# Mutating a minibinder against a Prevotella citrate lyase holo-[acyl-carrier protein] synthase

The target is citrate lyase holo-[acyl-carrier protein] synthase from Prevotella.

Target sequence: MVTLNELLASRDARHAMQQQLLADHSGKTLVCLTVVVPGSVKRNRQSLVVAHAAVDAMRDAFNPEEGCLIERDLQTGYEAYLITPMPLLDAKLTATRIEDTHPLGRLFDIDIIDENGVPVSRDRVGGQPRRCLVCDHEARFCMRKRWHTQDEIWAKINQMVADYEQDHP

Starting minibinder: QLAFSSDFTNEDDELEFFELMQFAIDEVKEEIKQVRDPESKIKIMERVKELFMRNFKRYAKDADGDDGEDQILMFWIELKEKVFN

Here is the predicted structure of the unmutated complex.
Amino acid sequence: MVTLNELLASRDARHAMQQQLLADHSGKTLVCLTVVVPGSVKRNRQSLVVAHAAVDAMRDAFNPEEGCLIERDLQTGYEAYLITPMPLLDAKLTATRIEDTHPLGRLFDIDIIDENGVPVSRDRVGGQPRRCLVCDHEARFCMRKRWHTQDEIWAKINQMVADYEQDHP
Amino acid sequence: QLAFSSDFTNEDDELEFFELMQFAIDEVKEEIKQVRDPESKIKIMERVKELFMRNFKRYAKDADGDDGEDQILMFWIELKEKVFN
């Protein structure tokens, strides 16, 4: 189980990695993946299925050159970093399409990081807000109000993964 | 029921802020189960609150700032009620 200290440290390490990659790849676009799962268990069988599906989708959509995709399978959660020559807003459109259309896409958090280290928001490309996994309200309202228990969210995740695996044996 | 305004300018920062807040709540609830005396429960609460607050300014700056403090205050009021009721 991951502690709050460990989670915050992983976020700091992720920001540091982003800064290094931006500095090393001037003029390129940085794509950063994390997996959206609730609670202190950030790595289990289901989250790895989600992570691998996300990386596969990113590889197909961005077609990175060798050495331009870095994956980290961490207890604090799966991370991936992808460098692409695709322009910033085109990359955001691509990432938003993956998140909105992939069967597991609502569990993907695919950030497009600008030259200042700031994630590009979905509204800059006309994208709709993220939707709640359990109900069809905006995710931010469900999280702010805590309408769903951790168990309810995991039940939905487990069902999504089972359905995905059935269709992708 | 409190209505939260959309004071964050970035949806991803708002989602991350509330995810971290929920994570902090869950950590306090779990650690409190391991202790029996009220003073130890308060110490756990204050430690986690302090850790969360040290990271708050990053998110508040990205989200207009003002309502971030109110949301943290409401979070700790609710948590205190759950711990001692």

Every structure and outcome here was computed by a prediction model, and none was measured in an assay.

## 1. Glu19Arg

Glu19Arg, in the binder's first helix, ranked better than the starting design. Glutamate had formed a salt bridge with target Lys42 and packed on Met143. Arginine kept the Met143 contact, reached target Val36 and paired with Asp109. These gains apparently outweighed its proximity to the target's positive Arg130 and the loss of a few polar contacts elsewhere. The mutant became the current lead.

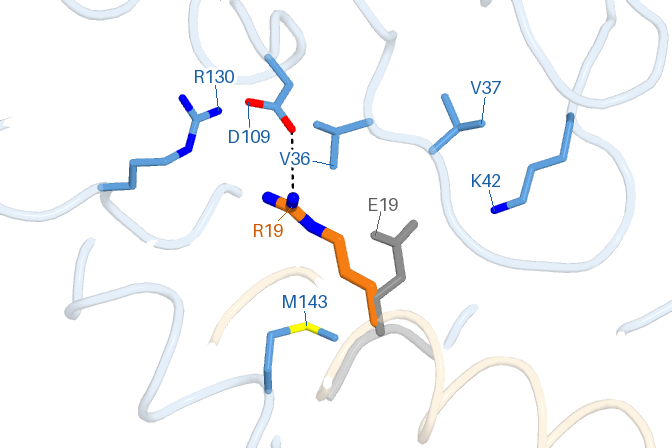
Glu19Arg near target Val36, Lys42, Asp109, Arg130 and Met143, with the old side chain gray, the new one orange and target residues blue. The close-ups each come from a single predicted structure, whose polar contacts are dashed; only those that persist from model to model count as bonds in the text.

## 2. Glu16Asp

Predicted affinity fell sharply with Glu16Asp, also in helix 1. Glutamate had only grazed target Arg11, and the shorter aspartate gave no reliable pose. So faint a contact did not explain the size of the drop.

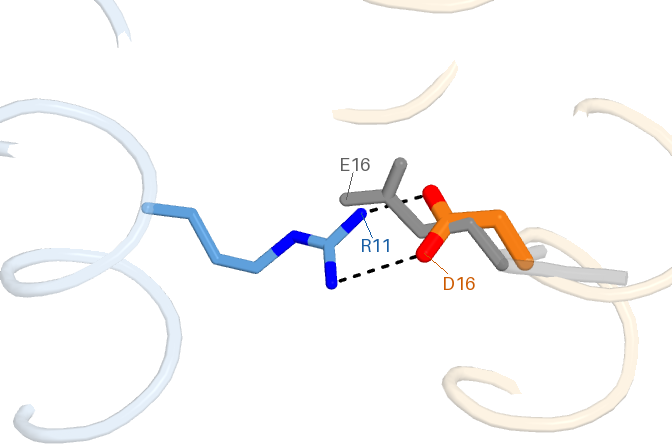
Glu16Asp beside target Arg11.

## 3. Gln71Phe

With Gln71Phe in helix 3, predicted affinity rose, and this mutant became the current lead. Neither side chain touched the target consistently, although binder Arg58 now packed on target Arg11. The benefit may have been indirect, perhaps through the way the binder's helices settled together.

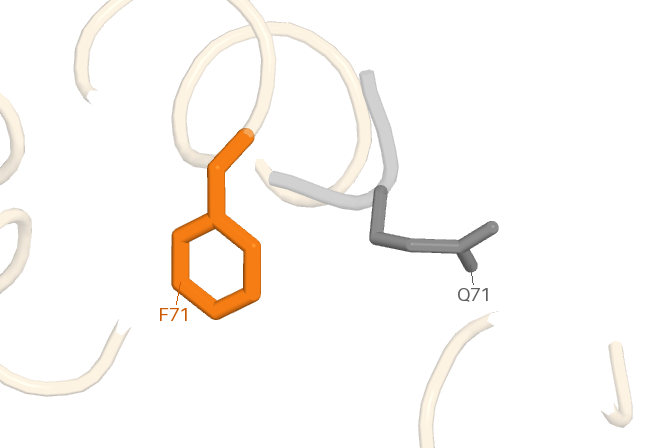
Gln71Phe, with the old binder overlaid on the new pose and no target residue near enough to draw.

## 4. Glu27Ser

The helix 1 mutant Glu27Ser ranked worse than the current lead. Glutamate had packed on target Leu4 and hydrogen-bonded to its backbone, whereas serine hardly reached it. Polar contacts gained elsewhere did not compensate, suggesting that this position needed a longer hydrogen-bond acceptor.

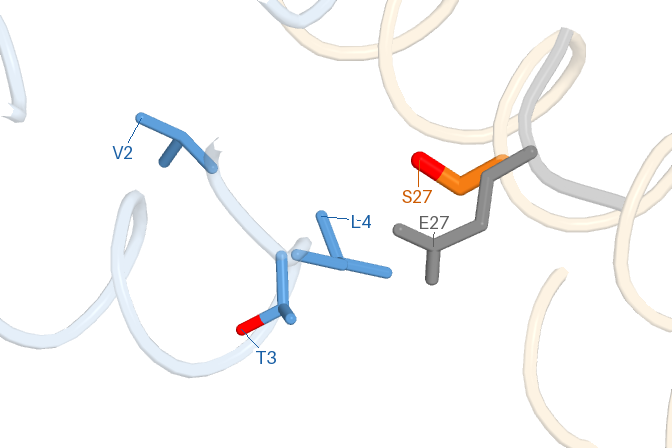
Glu27Ser near target Val2, Thr3 and Leu4.

## 5. Glu11Gln, Ala24Gly and Phe56Tyr

Combining Glu11Gln and Ala24Gly in helix 1 with Phe56Tyr in helix 2 lowered predicted affinity greatly. No dependable pose emerged. In the current lead, binder Glu11 had packed on target Pro129 and Arg130 and hydrogen-bonded to the latter's backbone, while binder Ala24 and Phe56 had touched target Leu4 and Leu8, respectively. Removing a charge, loosening a helix or placing a hydroxyl against leucine could each have contributed.

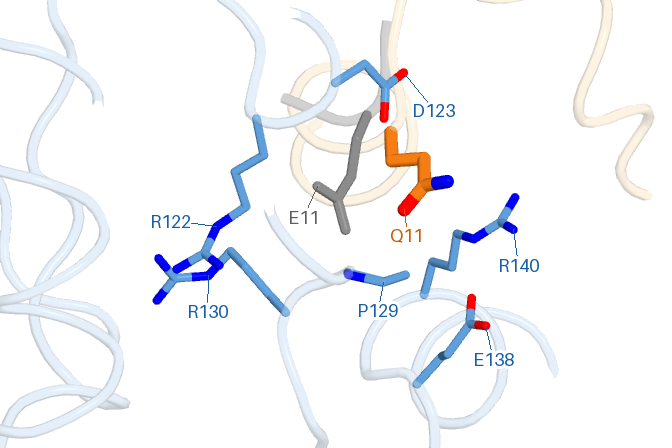
Glu11Gln with target residues including Pro129, Arg130 and Arg140.

## 6. Ala24Phe

Ala24Phe on its own ranked far worse. Both side chains packed on target Leu4, but with phenylalanine, binder Leu20 lost target Leu8 and binder Leu51 lost target Leu4. The ring probably crowded a hydrophobic patch where alanine had fitted neatly.

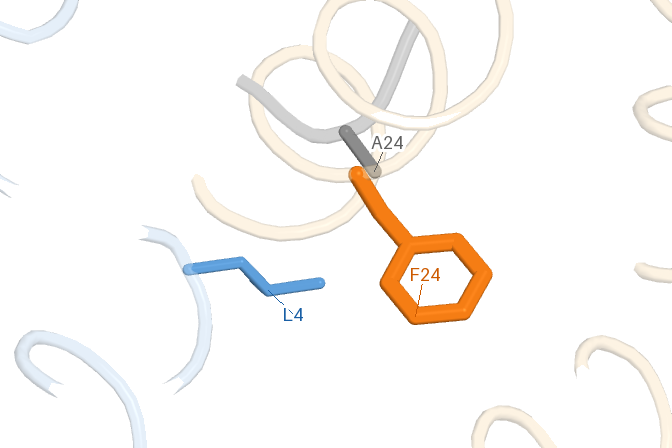
Ala24Phe against target Leu4.

## 7. Asn10Arg, Phe18Glu and Arg58Trp

Predicted affinity was lower for the mutant carrying Asn10Arg in the loop before helix 1, Phe18Glu in that helix and Arg58Trp in helix 2. Binder Arg10 found new contacts with target Val118 and Pro119. Binder Glu18 still packed on target Met143 and Arg144 and added a salt bridge to Arg146. Tryptophan, however, gave up the old arginine's packing on target Arg11 and its salt bridge to Asp12. New contacts did not guarantee a gain, and no single mutation could be blamed.

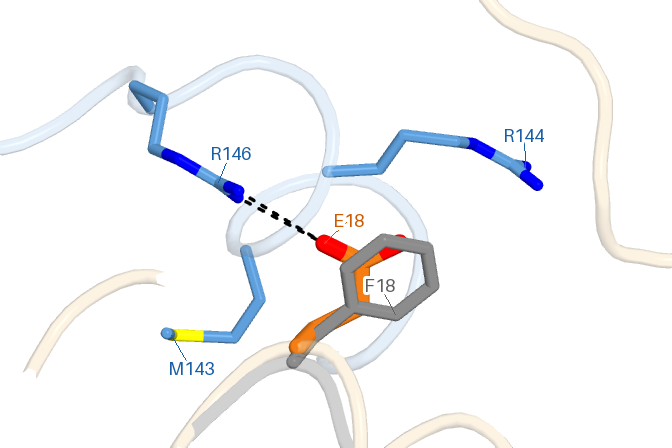
Phe18Glu among target Met143, Arg144 and Arg146.

## 8. Arg19Lys, Leu20Phe and Asn55Leu

Together, Arg19Lys, Leu20Phe and Asn55Leu ranked far below the current lead. The model could not place this mutant with confidence. The mutations altered the arginine paired with target Asp109, the leucine packed on target Leu7 and Leu8, and a helix 2 asparagine touching target Leu8 and Arg11. Their separate effects remained unknown.

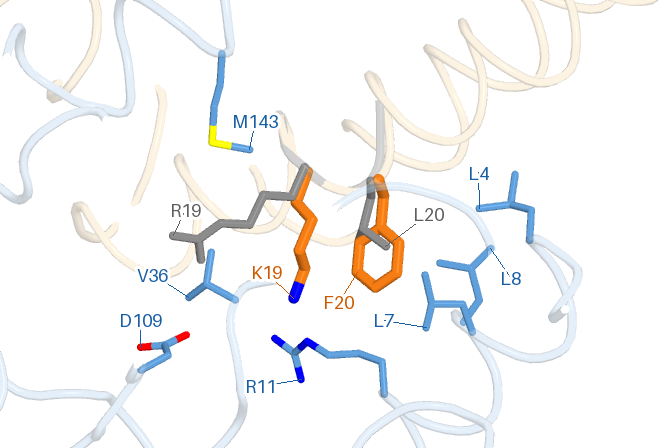
Leu20Phe and Arg19Lys with target Leu4, Leu7, Leu8, Arg11, Val36, Asp109 and Met143.

## 9. Leu20Glu

Leu20Glu sent predicted affinity steeply down. Glutamate formed a salt bridge with target Arg11 but abandoned Leu7 and Leu8, and binder Leu51 and Asn55 also lost target Leu8. An ion pair seemed a poor trade for covering these nonpolar side chains.

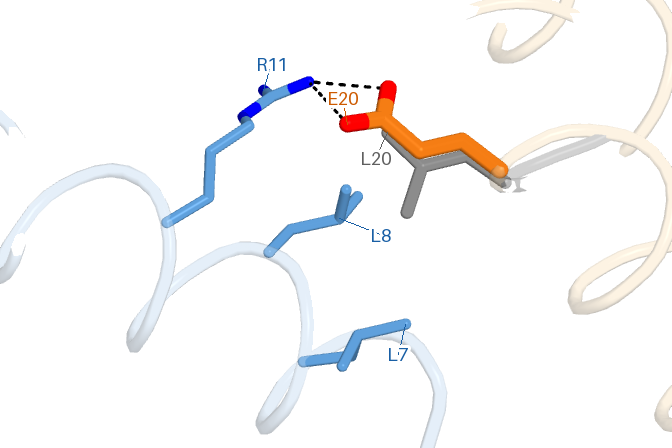
Leu20Glu beside target Leu7, Leu8 and Arg11.

## 10. Leu15Glu, Leu20Tyr and Gln22Asn

Predicted affinity was higher with Leu15Glu, Leu20Tyr and Gln22Asn, all in helix 1, and the mutant became the current lead. Binder Glu15 kept leucine's packing on target Arg130 and Arg140, exchanged Ala139 for Met143 and added a salt bridge to Arg130. Binder Tyr20 still covered target Leu7 and Leu8, while also packing on Arg11 and hydrogen-bonding to Arg14. Binder Asn22 stayed on target Arg146 and gained hydrogen bonding there and to the Met143 backbone.

Each mutation added polar bonding while retaining packing, a plausible reason for the gain, though none was tested alone.

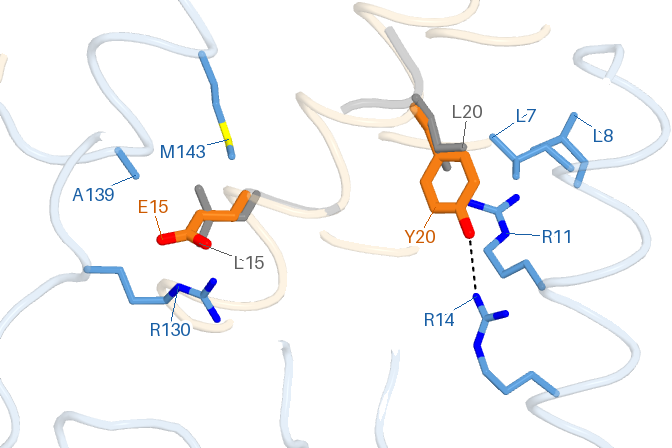
Leu15Glu and Leu20Tyr with target Leu7, Leu8, Arg11, Arg14, Arg130, Ala139 and Met143.

## 11. Glu14Gly, Tyr20Ser and Phe71Leu

The mutant with Glu14Gly, Tyr20Ser and Phe71Leu ranked much worse. It had no trustworthy pose. Glycine removed a helix 1 salt bridge to target Arg140, serine removed the ring over target Leu7 and Leu8, and leucine replaced a phenylalanine that by now packed on target Arg144. Any of these reductions in size could have mattered.

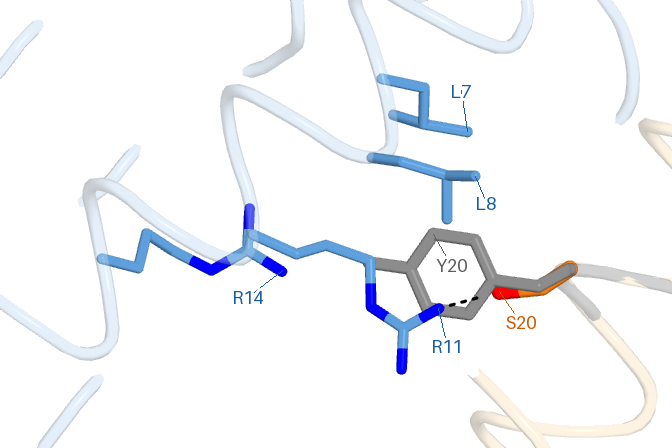
Tyr20Ser near target Leu7, Leu8, Arg11 and Arg14.

## 12. Val48Ala

A large fall in predicted affinity followed Val48Ala in helix 2. Neither residue made a stable target contact, yet binder Glu11 lost its bond to target Arg130, and binder Glu78 and Lys82 lost theirs to target Arg144. Valine may have supported the fold that positioned those side chains.

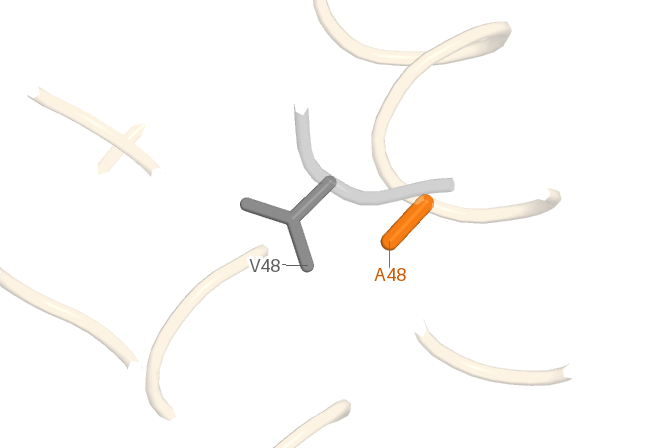
Val48Ala, with no target residue close enough to show.

## 13. Asn55Gly

Asn55Gly also lay in helix 2, and it ranked far worse. Asparagine had hydrogen-bonded to target Arg11, while glycine made no lasting contact. Helix 1 contacts with target Arg130, Arg140 and Met143 were lost too, so glycine's flexibility may have unsettled the binder more widely.

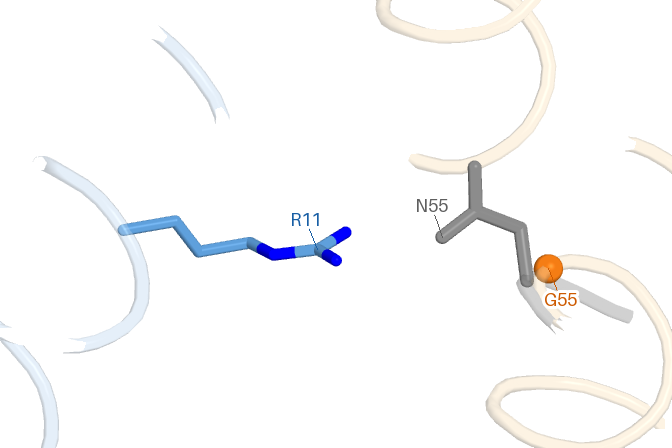
Asn55Gly beside target Arg11.

## 14. Asp26Gln, Arg58Tyr and Phe71Tyr

With one mutation in each helix, Asp26Gln, Arg58Tyr and Phe71Tyr, predicted affinity was much lower. Aspartate had paired with target Arg146 and hydrogen-bonded to Gln150, whereas glutamine merely brushed Gln150. Binder Tyr58 kept the packing on target Arg11 and added His15, but binder Tyr71 lost target Arg144. The two lost anchors were plausible causes, though neither was isolated.

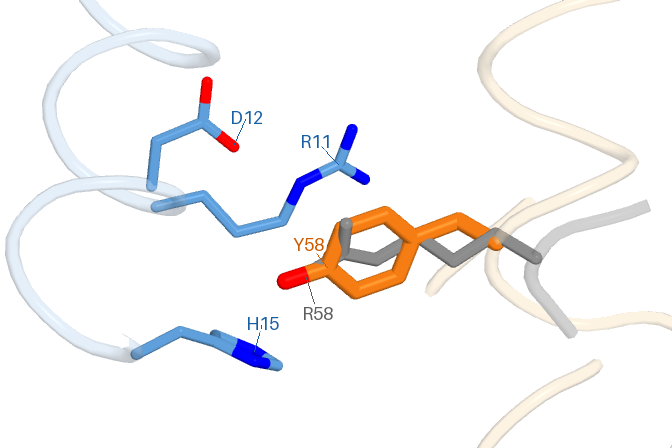
Arg58Tyr near target Arg11, Asp12 and His15.

## 15. Asn10Leu

The loop mutant Asn10Leu ranked far behind the current lead. Asparagine had packed on target Ser121, while leucine scarcely touched Val118. Nearby, binder Glu11 and Glu15 lost contacts with target Arg130, and Glu15 also left target Arg140. Asparagine may have helped shape the entry into helix 1.

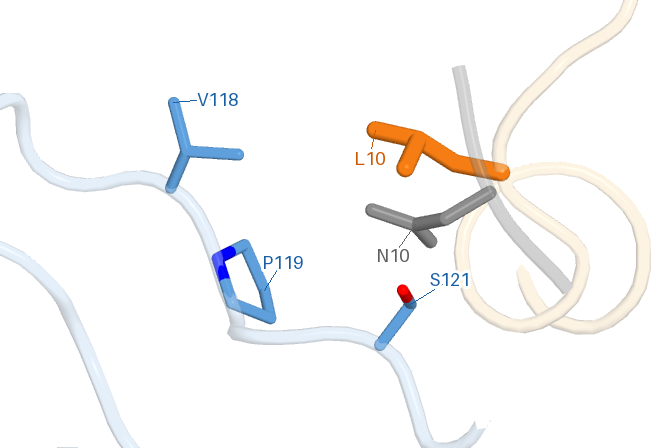
Asn10Leu with target Val118, Pro119 and Ser121.

## 16. Asn55Ser

Predicted affinity was essentially unchanged by Asn55Ser, so the current lead stayed. Serine packed on target Leu8, and a backbone hydrogen bond maintained the link to target Arg11. Unlike glycine, a small polar side chain appeared sufficient. Binder Glu11 lost its bond to the target Arg130 backbone here too, so that loss alone was unlikely to explain the earlier drops.

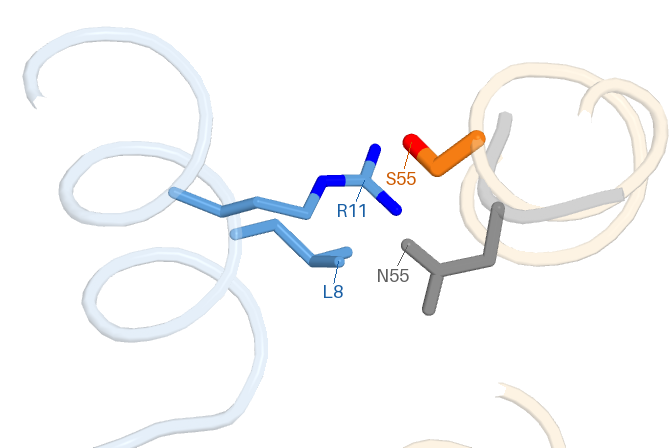
Asn55Ser near target Leu8 and Arg11, with the old binder overlaid on the new pose.

## 17. Glu11Asp, Phe18Leu and Tyr20Phe

Glu11Asp, Phe18Leu and Tyr20Phe, all in helix 1, together ranked much worse. Aspartate traded target Pro129 and the Arg130 backbone for a salt bridge to Arg140. Leucine retained target Met143 and Arg144 and added Arg140. Phenylalanine preserved tyrosine's packing but, lacking the hydroxyl, lost the hydrogen bond to target Arg14. These conservative mutations were costly as a group, with their individual shares unresolved.

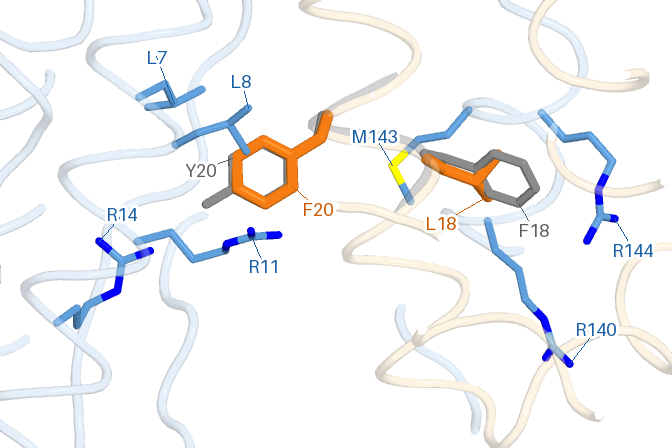
Tyr20Phe and Phe18Leu with target Leu7, Leu8, Arg11, Arg14, Arg140, Met143 and Arg144.

## 18. Asn10Gln

Predicted affinity fell with Asn10Gln, though less than with leucine. Glutamine made only glancing contact with target Val118, Pro119 and Ser121, and binder Glu15 again lost its packing on target Arg130 and Arg140. Polarity alone seemed insufficient in this loop, where asparagine's shorter shape may have mattered.

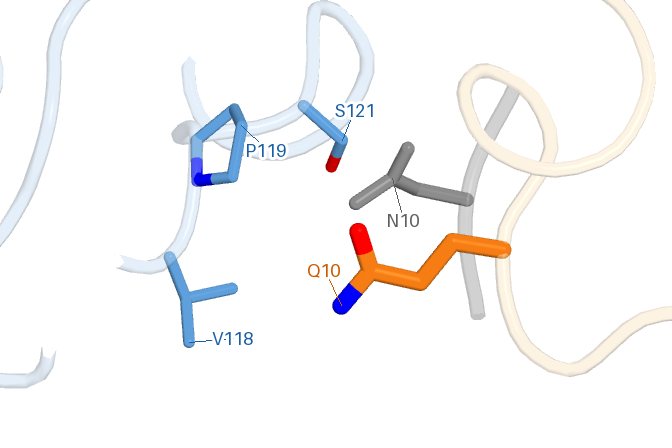
Asn10Gln beside target Val118, Pro119 and Ser121.

## What the predictions favored

The best design was mutant 10, which carried Leu15Glu, Glu19Arg, Leu20Tyr, Gln22Asn and Gln71Phe. It ranked far better than the starting design, and its interface was predicted with confidence.

Final sequence: QLAFSSDFTNEDDEEEFFRYMNFAIDEVKEEIKQVRDPESKIKIMERVKELFMRNFKRYAKDADGDDGEDFILMFWIELKEKVFN

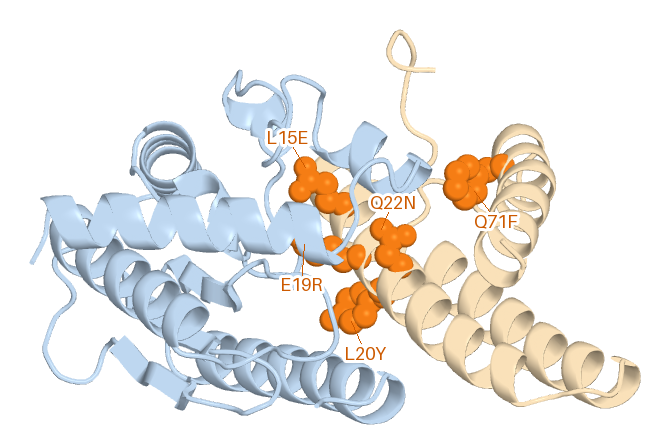
The final complex, with the target pale blue, the binder pale orange and side chains that differ from the start as orange spheres.

Helix 1 carried most of the interface. Against target Leu4, Leu7 and Leu8, the predictions favored nonpolar cover of the right size: a small Ala24, a Tyr20 that also reached target Arg14, and the broadly packed Phe23, which was never varied. Binder Glu27 supplied the reach to bond with the target Leu4 backbone.

Along the target's Arg130, Arg140 and Arg146, the best design placed acidic Glu11, Glu14, Glu15 and Asp26, with Asn22 hydrogen bonding and Phe18 packing on target Met143 and Arg144. Support for these came only from combined mutations and modelled contacts. Position 19 was the exception to the acidic pattern, favoring an arginine that reached target Asp109.

Outside that helix, the predictions favored asparagine at binder position 10, asparagine or serine at 55 and phenylalanine at 71. They disfavored bulk at 24, glutamate at 20, glycine at 55 and shortening Glu16, Glu27 or Val48, even though Val48 had no steady contact with the target.